The target was a rhodanese domain-containing protein from Acidobacteriota.

Target sequence: MSLIKSSTMCALLWITMVMTARSVLSQATSEAPKPPEFERITAEELKAKIARNEPVTILDVRSGDVYSRSDSKIRGAMFVRYRRLESRLAVPPLKDLPRSAEVVTYCSCPDEATSGRAAQVLLAAGFKRVRALKGGWLAWLDAGGQVEFKPRGQD

Starting nanobody, numbered sequentially: QVKLEESGGGLVQAGGSLRLSCAASGRTSSIILMGWFRQTPGKERELVAAINVADGSTHYADSVKGRFTISRDNAKSTVYLQMNSLKPEDTAVYYCAAITRYSTRRYWGPGTQVTVSS

Predicted starting complex, target first:
Amino acid sequence: MSLIKSSTMCALLWITMVMTARSVLSQATSEAPKPPEFERITAEELKAKIARNEPVTILDVRSGDVYSRSDSKIRGAMFVRYRRLESRLAVPPLKDLPRSAEVVTYCSCPDEATSGRAAQVLLAAGFKRVRALKGGWLAWLDAGGQVEFKPRGQD
Amino acid sequence: QVKLEESGGGLVQAGGSLRLSCAASGRTSSIILMGWFRQTPGKERELVAAINVADGSTHYADSVKGRFTISRDNAKSTVYLQMNSLKPEDTAVYYCAAITRYSTRRYWGPGTQVTVSS
């Protein structure tokens, strides 16, 4: 009588542990983590922030081929090849950039494909305020945004 | 599509002044950025000054801040570099450069020699 009751309680605890472990594993593997949603910023809003001297970090994530063929960039932008972004986050200067800093990514694509993916990488790395420039490089030019000559050898 | 032509170079004594001009012709309405570069023998071209066409904002190399002024006459599509308090170290070939909305390459003028005697 008491051995059967003790065996039954051990079996129930084992079943609940398996069920909870399976539920935890199922929740951990039931859905791959989806990339974070990212927001966009217009060229007009970014211009206004710069004109007010608001601190903003601008990342140029154009492909290496596009960047090397371009002689200009958004004023003050830092070039970070998209394919190197994750590894570049582990070294200065991006390693030292506070995760509370406002970051804007831009590329050449009018649909923000590469800059959107870059924004997702930054958000996943803990950056709190990341937006992709809507319409990219050409939208910046259309808005009359400030540009600068690209320094030689920054590729 | 855009052609640039510098003028105003020459020989000047240290402490003197010189004004360079860069006239743009062709599709000048497409120009978004203009500037001046300089090159000494054995060195790379370096940016001296730049001006954004849209809002007239400027940028200067640290070595020329307070001595050089870039300006633009929008009606003539001409950029100027006023060089004051010239030093022998300012001796170089000065190049005008422009970026257009439609080109990934910058346009260059042929350059003008500036020589500052000590």

All structures and outcomes here were computed, and none was measured in an experiment.

The first mutant, D55→H, replaced a CDR2 aspartate that hydrogen-bonded to target Q146. Predicted binding was much weaker. The histidine bonded to the backbone of target G144 instead, and binder A54 lost its packing there, suggesting that the ring unsettled the loop's fit.

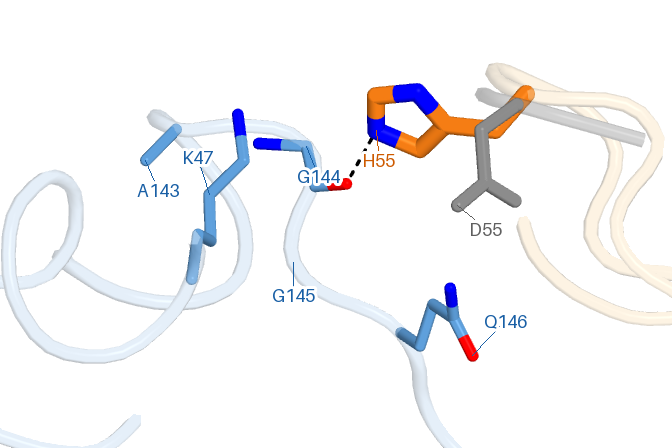
D55→H near target G144 and Q146, with the old side chain gray, the new one orange and target residues blue. Dashes in these pictures mark polar contacts in a single prediction; some don't hold up in repeat predictions, and the text doesn't count them.

T104→S altered a CDR3 residue that hydrogen-bonded to the backbone of target R69 and paired backbone to backbone with target D71. The calculation was indifferent, and threonine stayed. Serine preserved both bonds, so the methyl group probably contributed little.

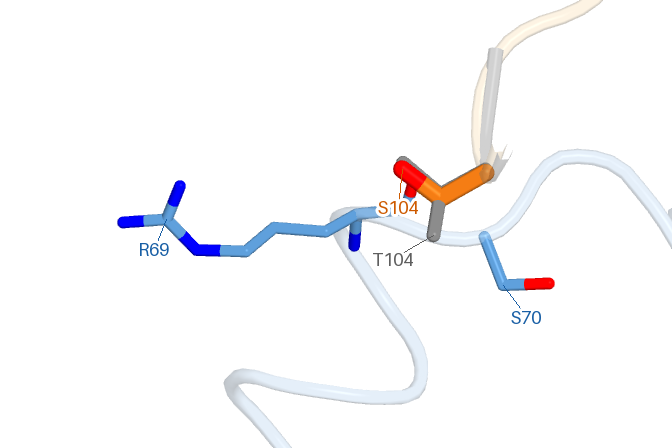
T104→S beside target R69 and S70.

R106→A removed a CDR3 side chain that formed a salt bridge with target D71, lay against D71 and F149, and bonded to the K150 backbone. The mutant was a better predicted binder and became the working design. Alanine kept only the backbone hydrogen bond and packing with target D71. The contacts did not explain the gain, though accommodating the long arginine may have carried a cost.

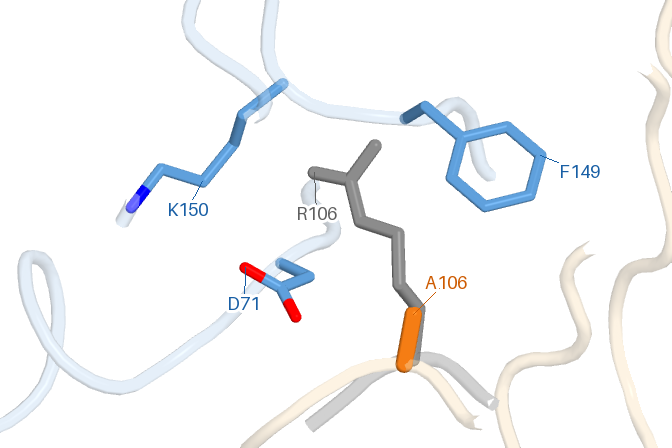
R106→A with target D71, F149 and K150.

Next door, R105→P replaced an arginine that bonded to the backbone of target S68, rested on R69 and paired with the charge of D71. The modelled interaction got weaker. Proline only grazed target R69 and D71, and new packing between binder T104 and target S70 apparently could not repay the lost polar contacts.

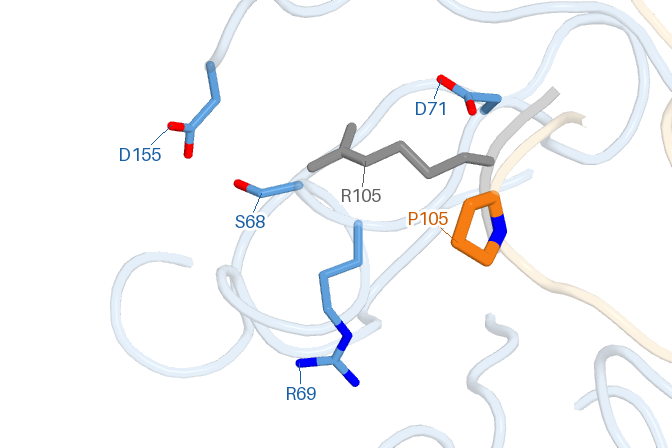
R105→P near target S68, R69 and D71.

G35→V added a side chain at a CDR1 position in faint contact with target F149. It was disfavored by the calculation. The nanobody docked differently, with valine against target P110, perhaps because the original arrangement had no room for it.

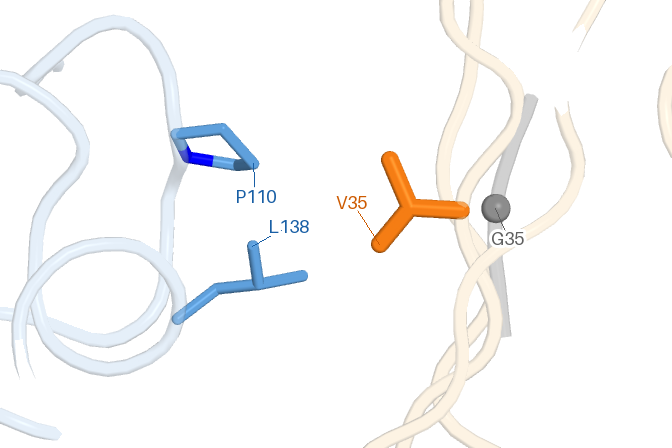
G35→V near target P110 and L138, with the old binder overlaid on the new pose.

L33→W + A50→P + I99→D changed a residue in each CDR. All three had contacted target F149, with L33 also reaching target V147 and E148, and I99 target D71 and S72. The combination was computed to be highly unfavorable. In a different binding orientation, W33 met target S108 and P110, D99 bonded to target W137 and touched L138, and P50 had no consistent partner. Disrupting the nonpolar surroundings of target F149 was a likely cause, though no single substitution could be blamed.

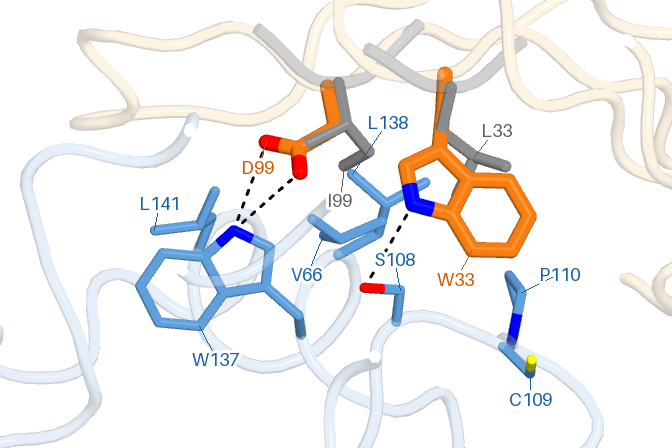
L33→W and I99→D near target S108, P110, W137 and L138, with the old binder overlaid on the new pose.

In CDR2, N52→R replaced an asparagine that lay against target Q146 and hydrogen-bonded to the V147 backbone. This gave a poorer predicted binder. Arginine kept both contacts and added a salt bridge to target E148, but pressed against the like-charged target R75. Binder I32, S57 and R101 also lost interactions with target L141, Q146 and D142, respectively. Repulsion and these losses probably outweighed the new bridge.

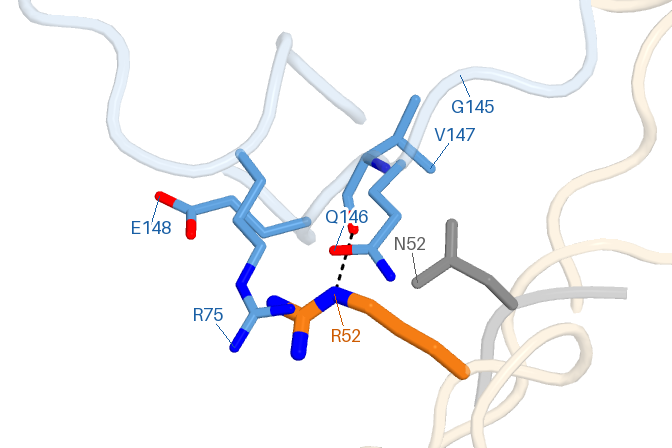
N52→R among target R75, Q146, V147 and E148.

I99→R + R105→E + A106→R changed three CDR3 residues that all touched target D71, with I99 also meeting target S72 and F149, and R105 target S68 and R69. Predicted binding was far weaker, and no reliable arrangement emerged. A charge beside target F149 and an acid facing D71 were both plausible liabilities, but their effects could not be separated.

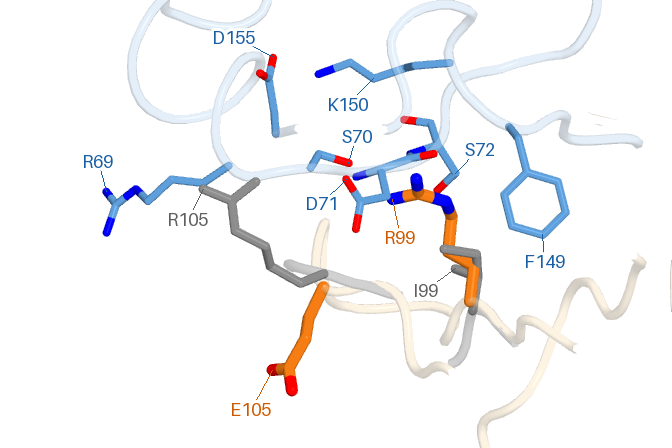
I99→R and R105→E, overlaid on the earlier design's pose, near target R69, D71, S72 and F149.

I32→P + L33→Y + D55→L replaced residues contacting target L141, target V147 through F149, and target Q146, respectively. The calculation strongly disfavored the set. It could not place the nanobody with confidence, leaving no contacts to interpret, although leucine could not have supplied the aspartate's side-chain hydrogen bond.

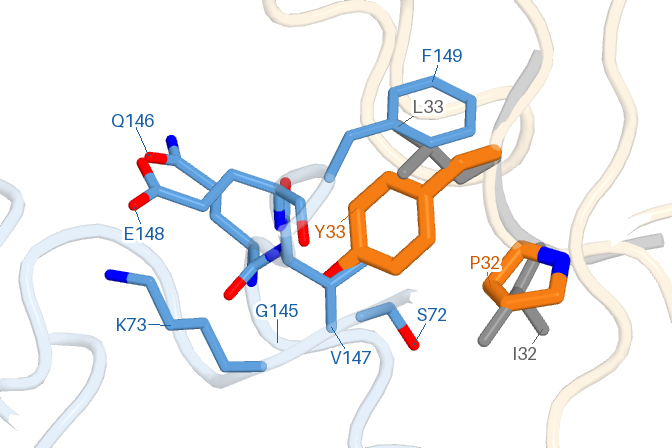
I32→P and L33→Y, overlaid on the earlier design's pose, near target V147, E148 and F149.

R101→D reversed the charge of a CDR3 residue that leaned on target L141 and formed a salt bridge with D142. The modelled interaction became much weaker, with no dependable placement of the binder. Aspartate probably turned attraction to this acidic spot on the target helix into repulsion.

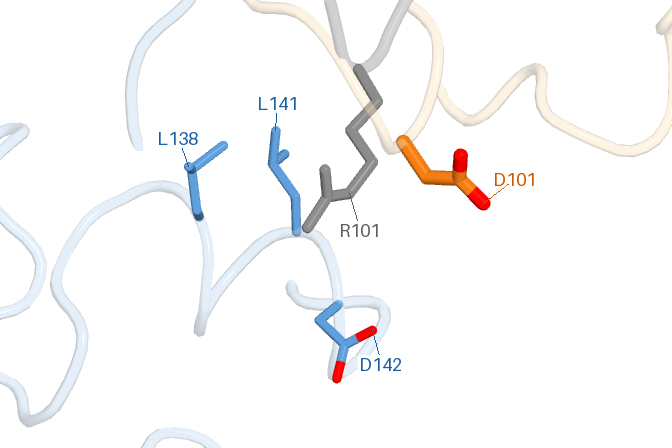
R101→D with target L138, L141 and D142.

N52→F put an aromatic ring in place of the amide that met target Q146 and the V147 backbone. The mutant was a far poorer predicted binder. It settled differently, with phenylalanine against target V66, S108 and C109. The original site presumably could not accommodate a bulky side chain unable to hydrogen-bond.

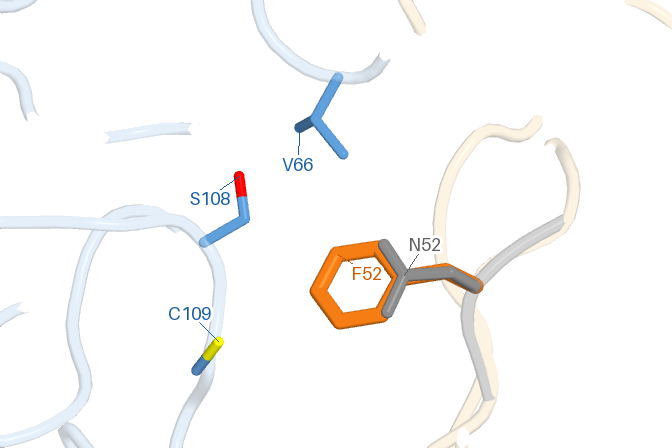
N52→F near target V66, S108 and C109, with the old binder overlaid on the new pose.

I32→V shortened a CDR1 side chain that rested against target L141. Predicted binding was stronger, and the substitution joined R106→A in the working design. Valine only brushed target L141 and V147, while binder T104 gained packing against target S70. The loops may have seated more comfortably, but the contacts gave no clear explanation.

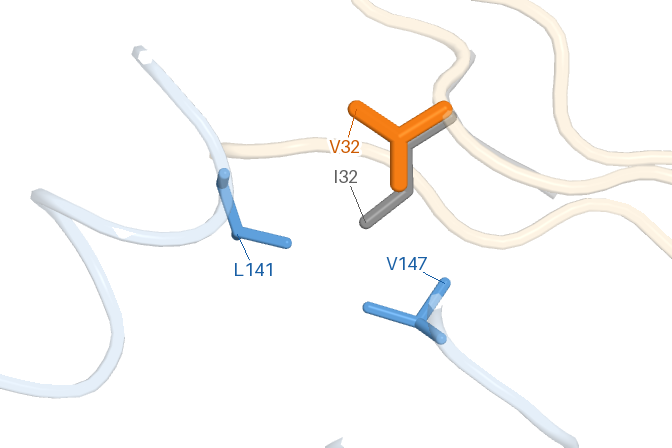
I32→V beside target L141 and V147.

I99→L + T104→L + R105→S altered the CDR3 residues that together covered target S68 through S72, with I99 also reaching target F149. The result was computed to be unfavorable. L104 kept its backbone bond to target D71 and packed against V66, R69 and S70. However, L99 retained only target S72, and S105 scarcely reached target R69 and D71. Losses at these two positions likely exceeded any gain at 104.

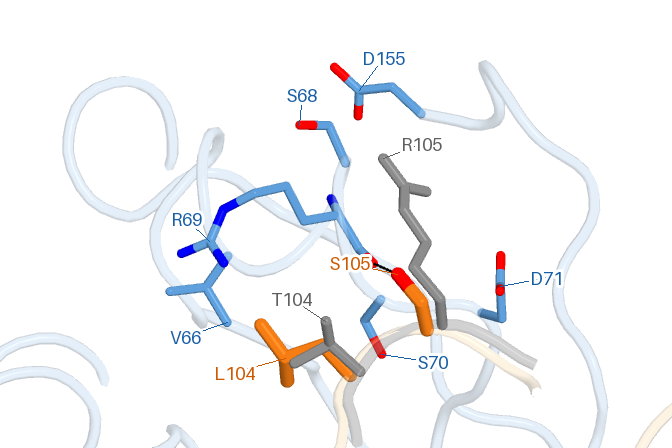
T104→L and R105→S near target V66, R69, S70 and D71.

N52→Q lengthened the amide side chain that contacted target Q146 and bonded to the V147 backbone. Predicted binding was essentially unchanged, and the working design kept asparagine. Glutamine made the same contacts, suggesting room for an extra methylene.

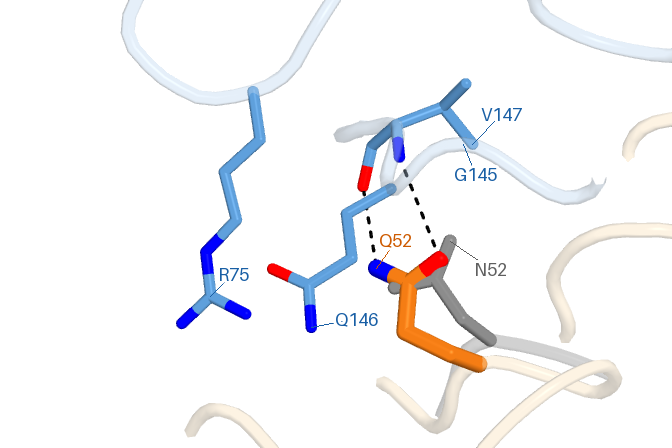
N52→Q with target R75, Q146 and V147.

N52→T exchanged that same asparagine, against target Q146 and V147, for a short, branched alcohol. It was heavily disfavored by the calculation. Threonine merely skimmed target G144 through V147, apparently unable to reach the backbone hydrogen bond. Binder I99 and R101 also lost packing with target D71 and L141, respectively, hinting at a wider loosening.

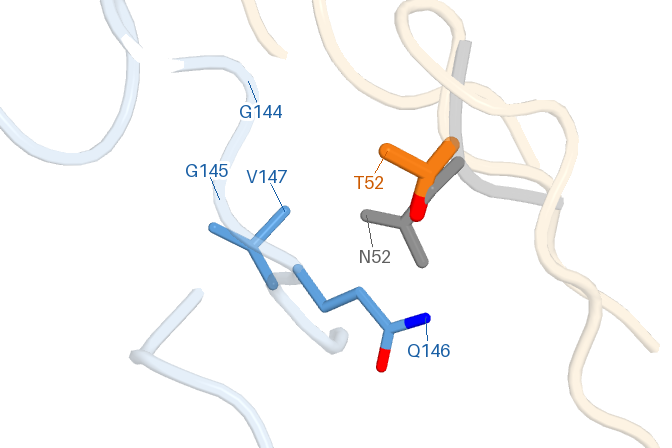
N52→T alongside target G144 through V147.

N52→Q + Y102→E + T104→P combined the longer amide at target Q146 and V147 with two CDR3 substitutions. Y102 had no persistent target partner, while T104 bonded to the backbones of target R69 and D71 and touched S70. The calculation favored this mutant, and all three substitutions entered the working design. Q52 preserved its contacts, and E102 remained without a partner. P104 kept the S70 packing and D71 backbone bond, while binder R105 now bonded to the backbone of target R69. Proline may have stiffened the loop in a useful shape, but its effect was not isolated, and N52→Q alone had been neutral.

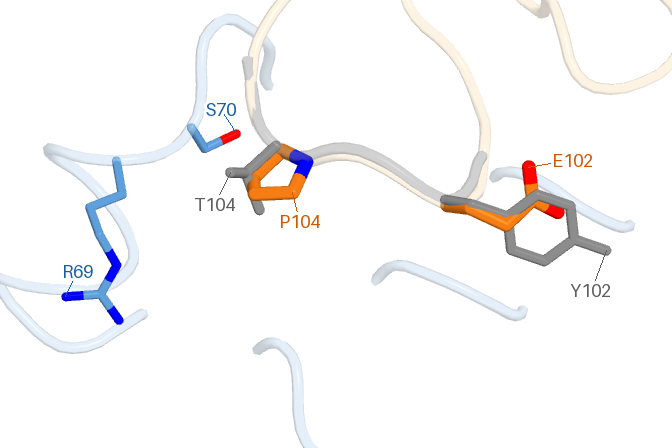
T104→P and Y102→E with target R69 and S70.

A97→K + R105→K + A106→L changed an alanine against target F149, the arginine engaging target S68, R69 and D71, and an alanine against D71. The modelled interaction was far weaker. K97 touched target F149 and formed a salt bridge with D71, while K105 bridged to target D155 instead. L106 kept only its backbone bond, and binder P104 lost its hold on target S70 and D71. Together, the substitutions probably pulled CDR3 out of alignment despite the new charge pairs.

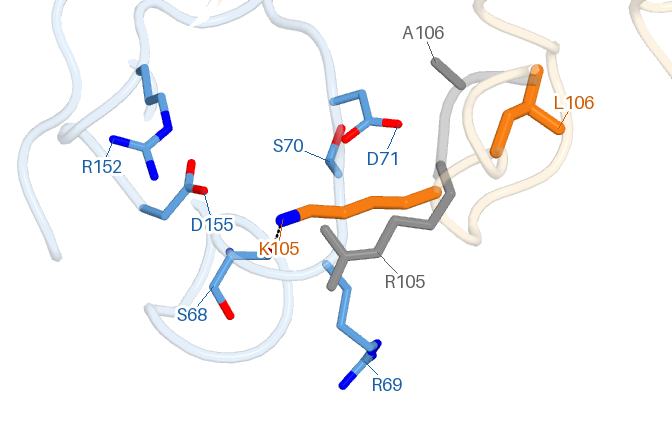
R105→K and A106→L near target S68, R69, D71 and D155.

S57→R replaced a CDR2 serine that hydrogen-bonded to target Q146. It made no appreciable difference to predicted binding and was not kept. Arginine made only glancing contact with Q146, but binder H59 gained packing against target R75, possibly offsetting the loss.

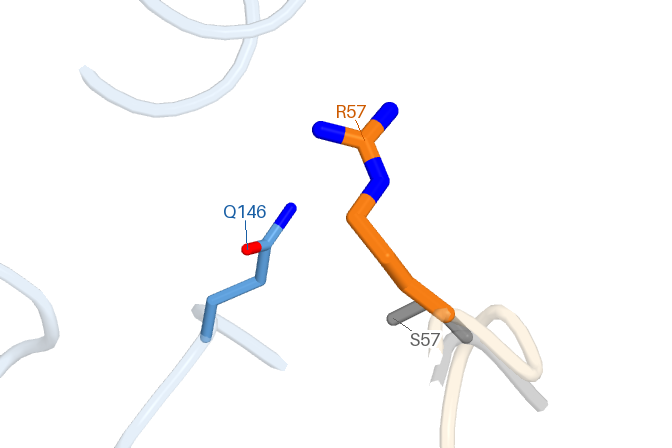
S57→R beside target Q146.

The best design carried I32→V + N52→Q + Y102→E + T104→P + R106→A. It was a far better predicted binder than the starting nanobody, with a confidently modelled interface.

Final sequence: QVKLEESGGGLVQAGGSLRLSCAASGRTSSIVLMGWFRQTPGKERELVAAIQVADGSTHYADSVKGRFTISRDNAKSTVYLQMNSLKPEDTAVYYCAAITRESPRAYWGPGTQVTVSS

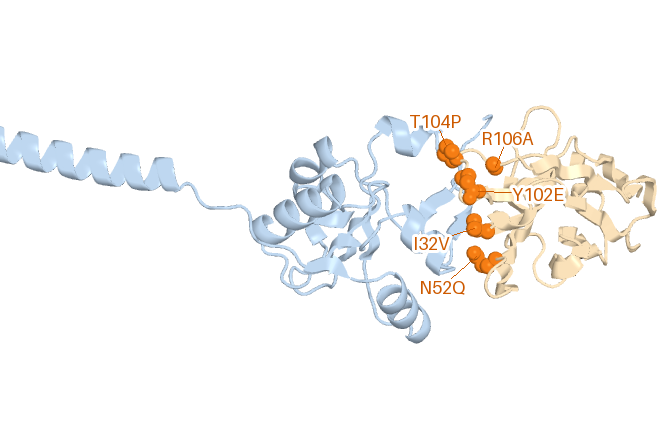
The whole final complex, with the target pale blue, the binder pale orange and side chains that differ from the start as orange spheres.

The predictions favored a nonpolar cradle for target F149, built from binder L33, F37, L47, A50, A97 and I99. Beside it, they preferred an amide at binder position 52, either asparagine or glutamine, to reach the backbone of target V147, and binder D55 to bond with target Q146. In CDR3, they favored arginines at 101 and 105 facing target D142 and D71, with backbone bonds from binder 104 and 106 to D71. Smaller side chains suited binder positions 32 and 106, while 57, 102 and 104 tolerated change.

The calculation disfavored an acid at binder 101, proline at 105, valine at 35, histidine at 55, and arginine, phenylalanine or threonine at 52. Combinations that put charge or bulk into the cradle around target F149 also gave much weaker predicted binding, even where they created new salt bridges.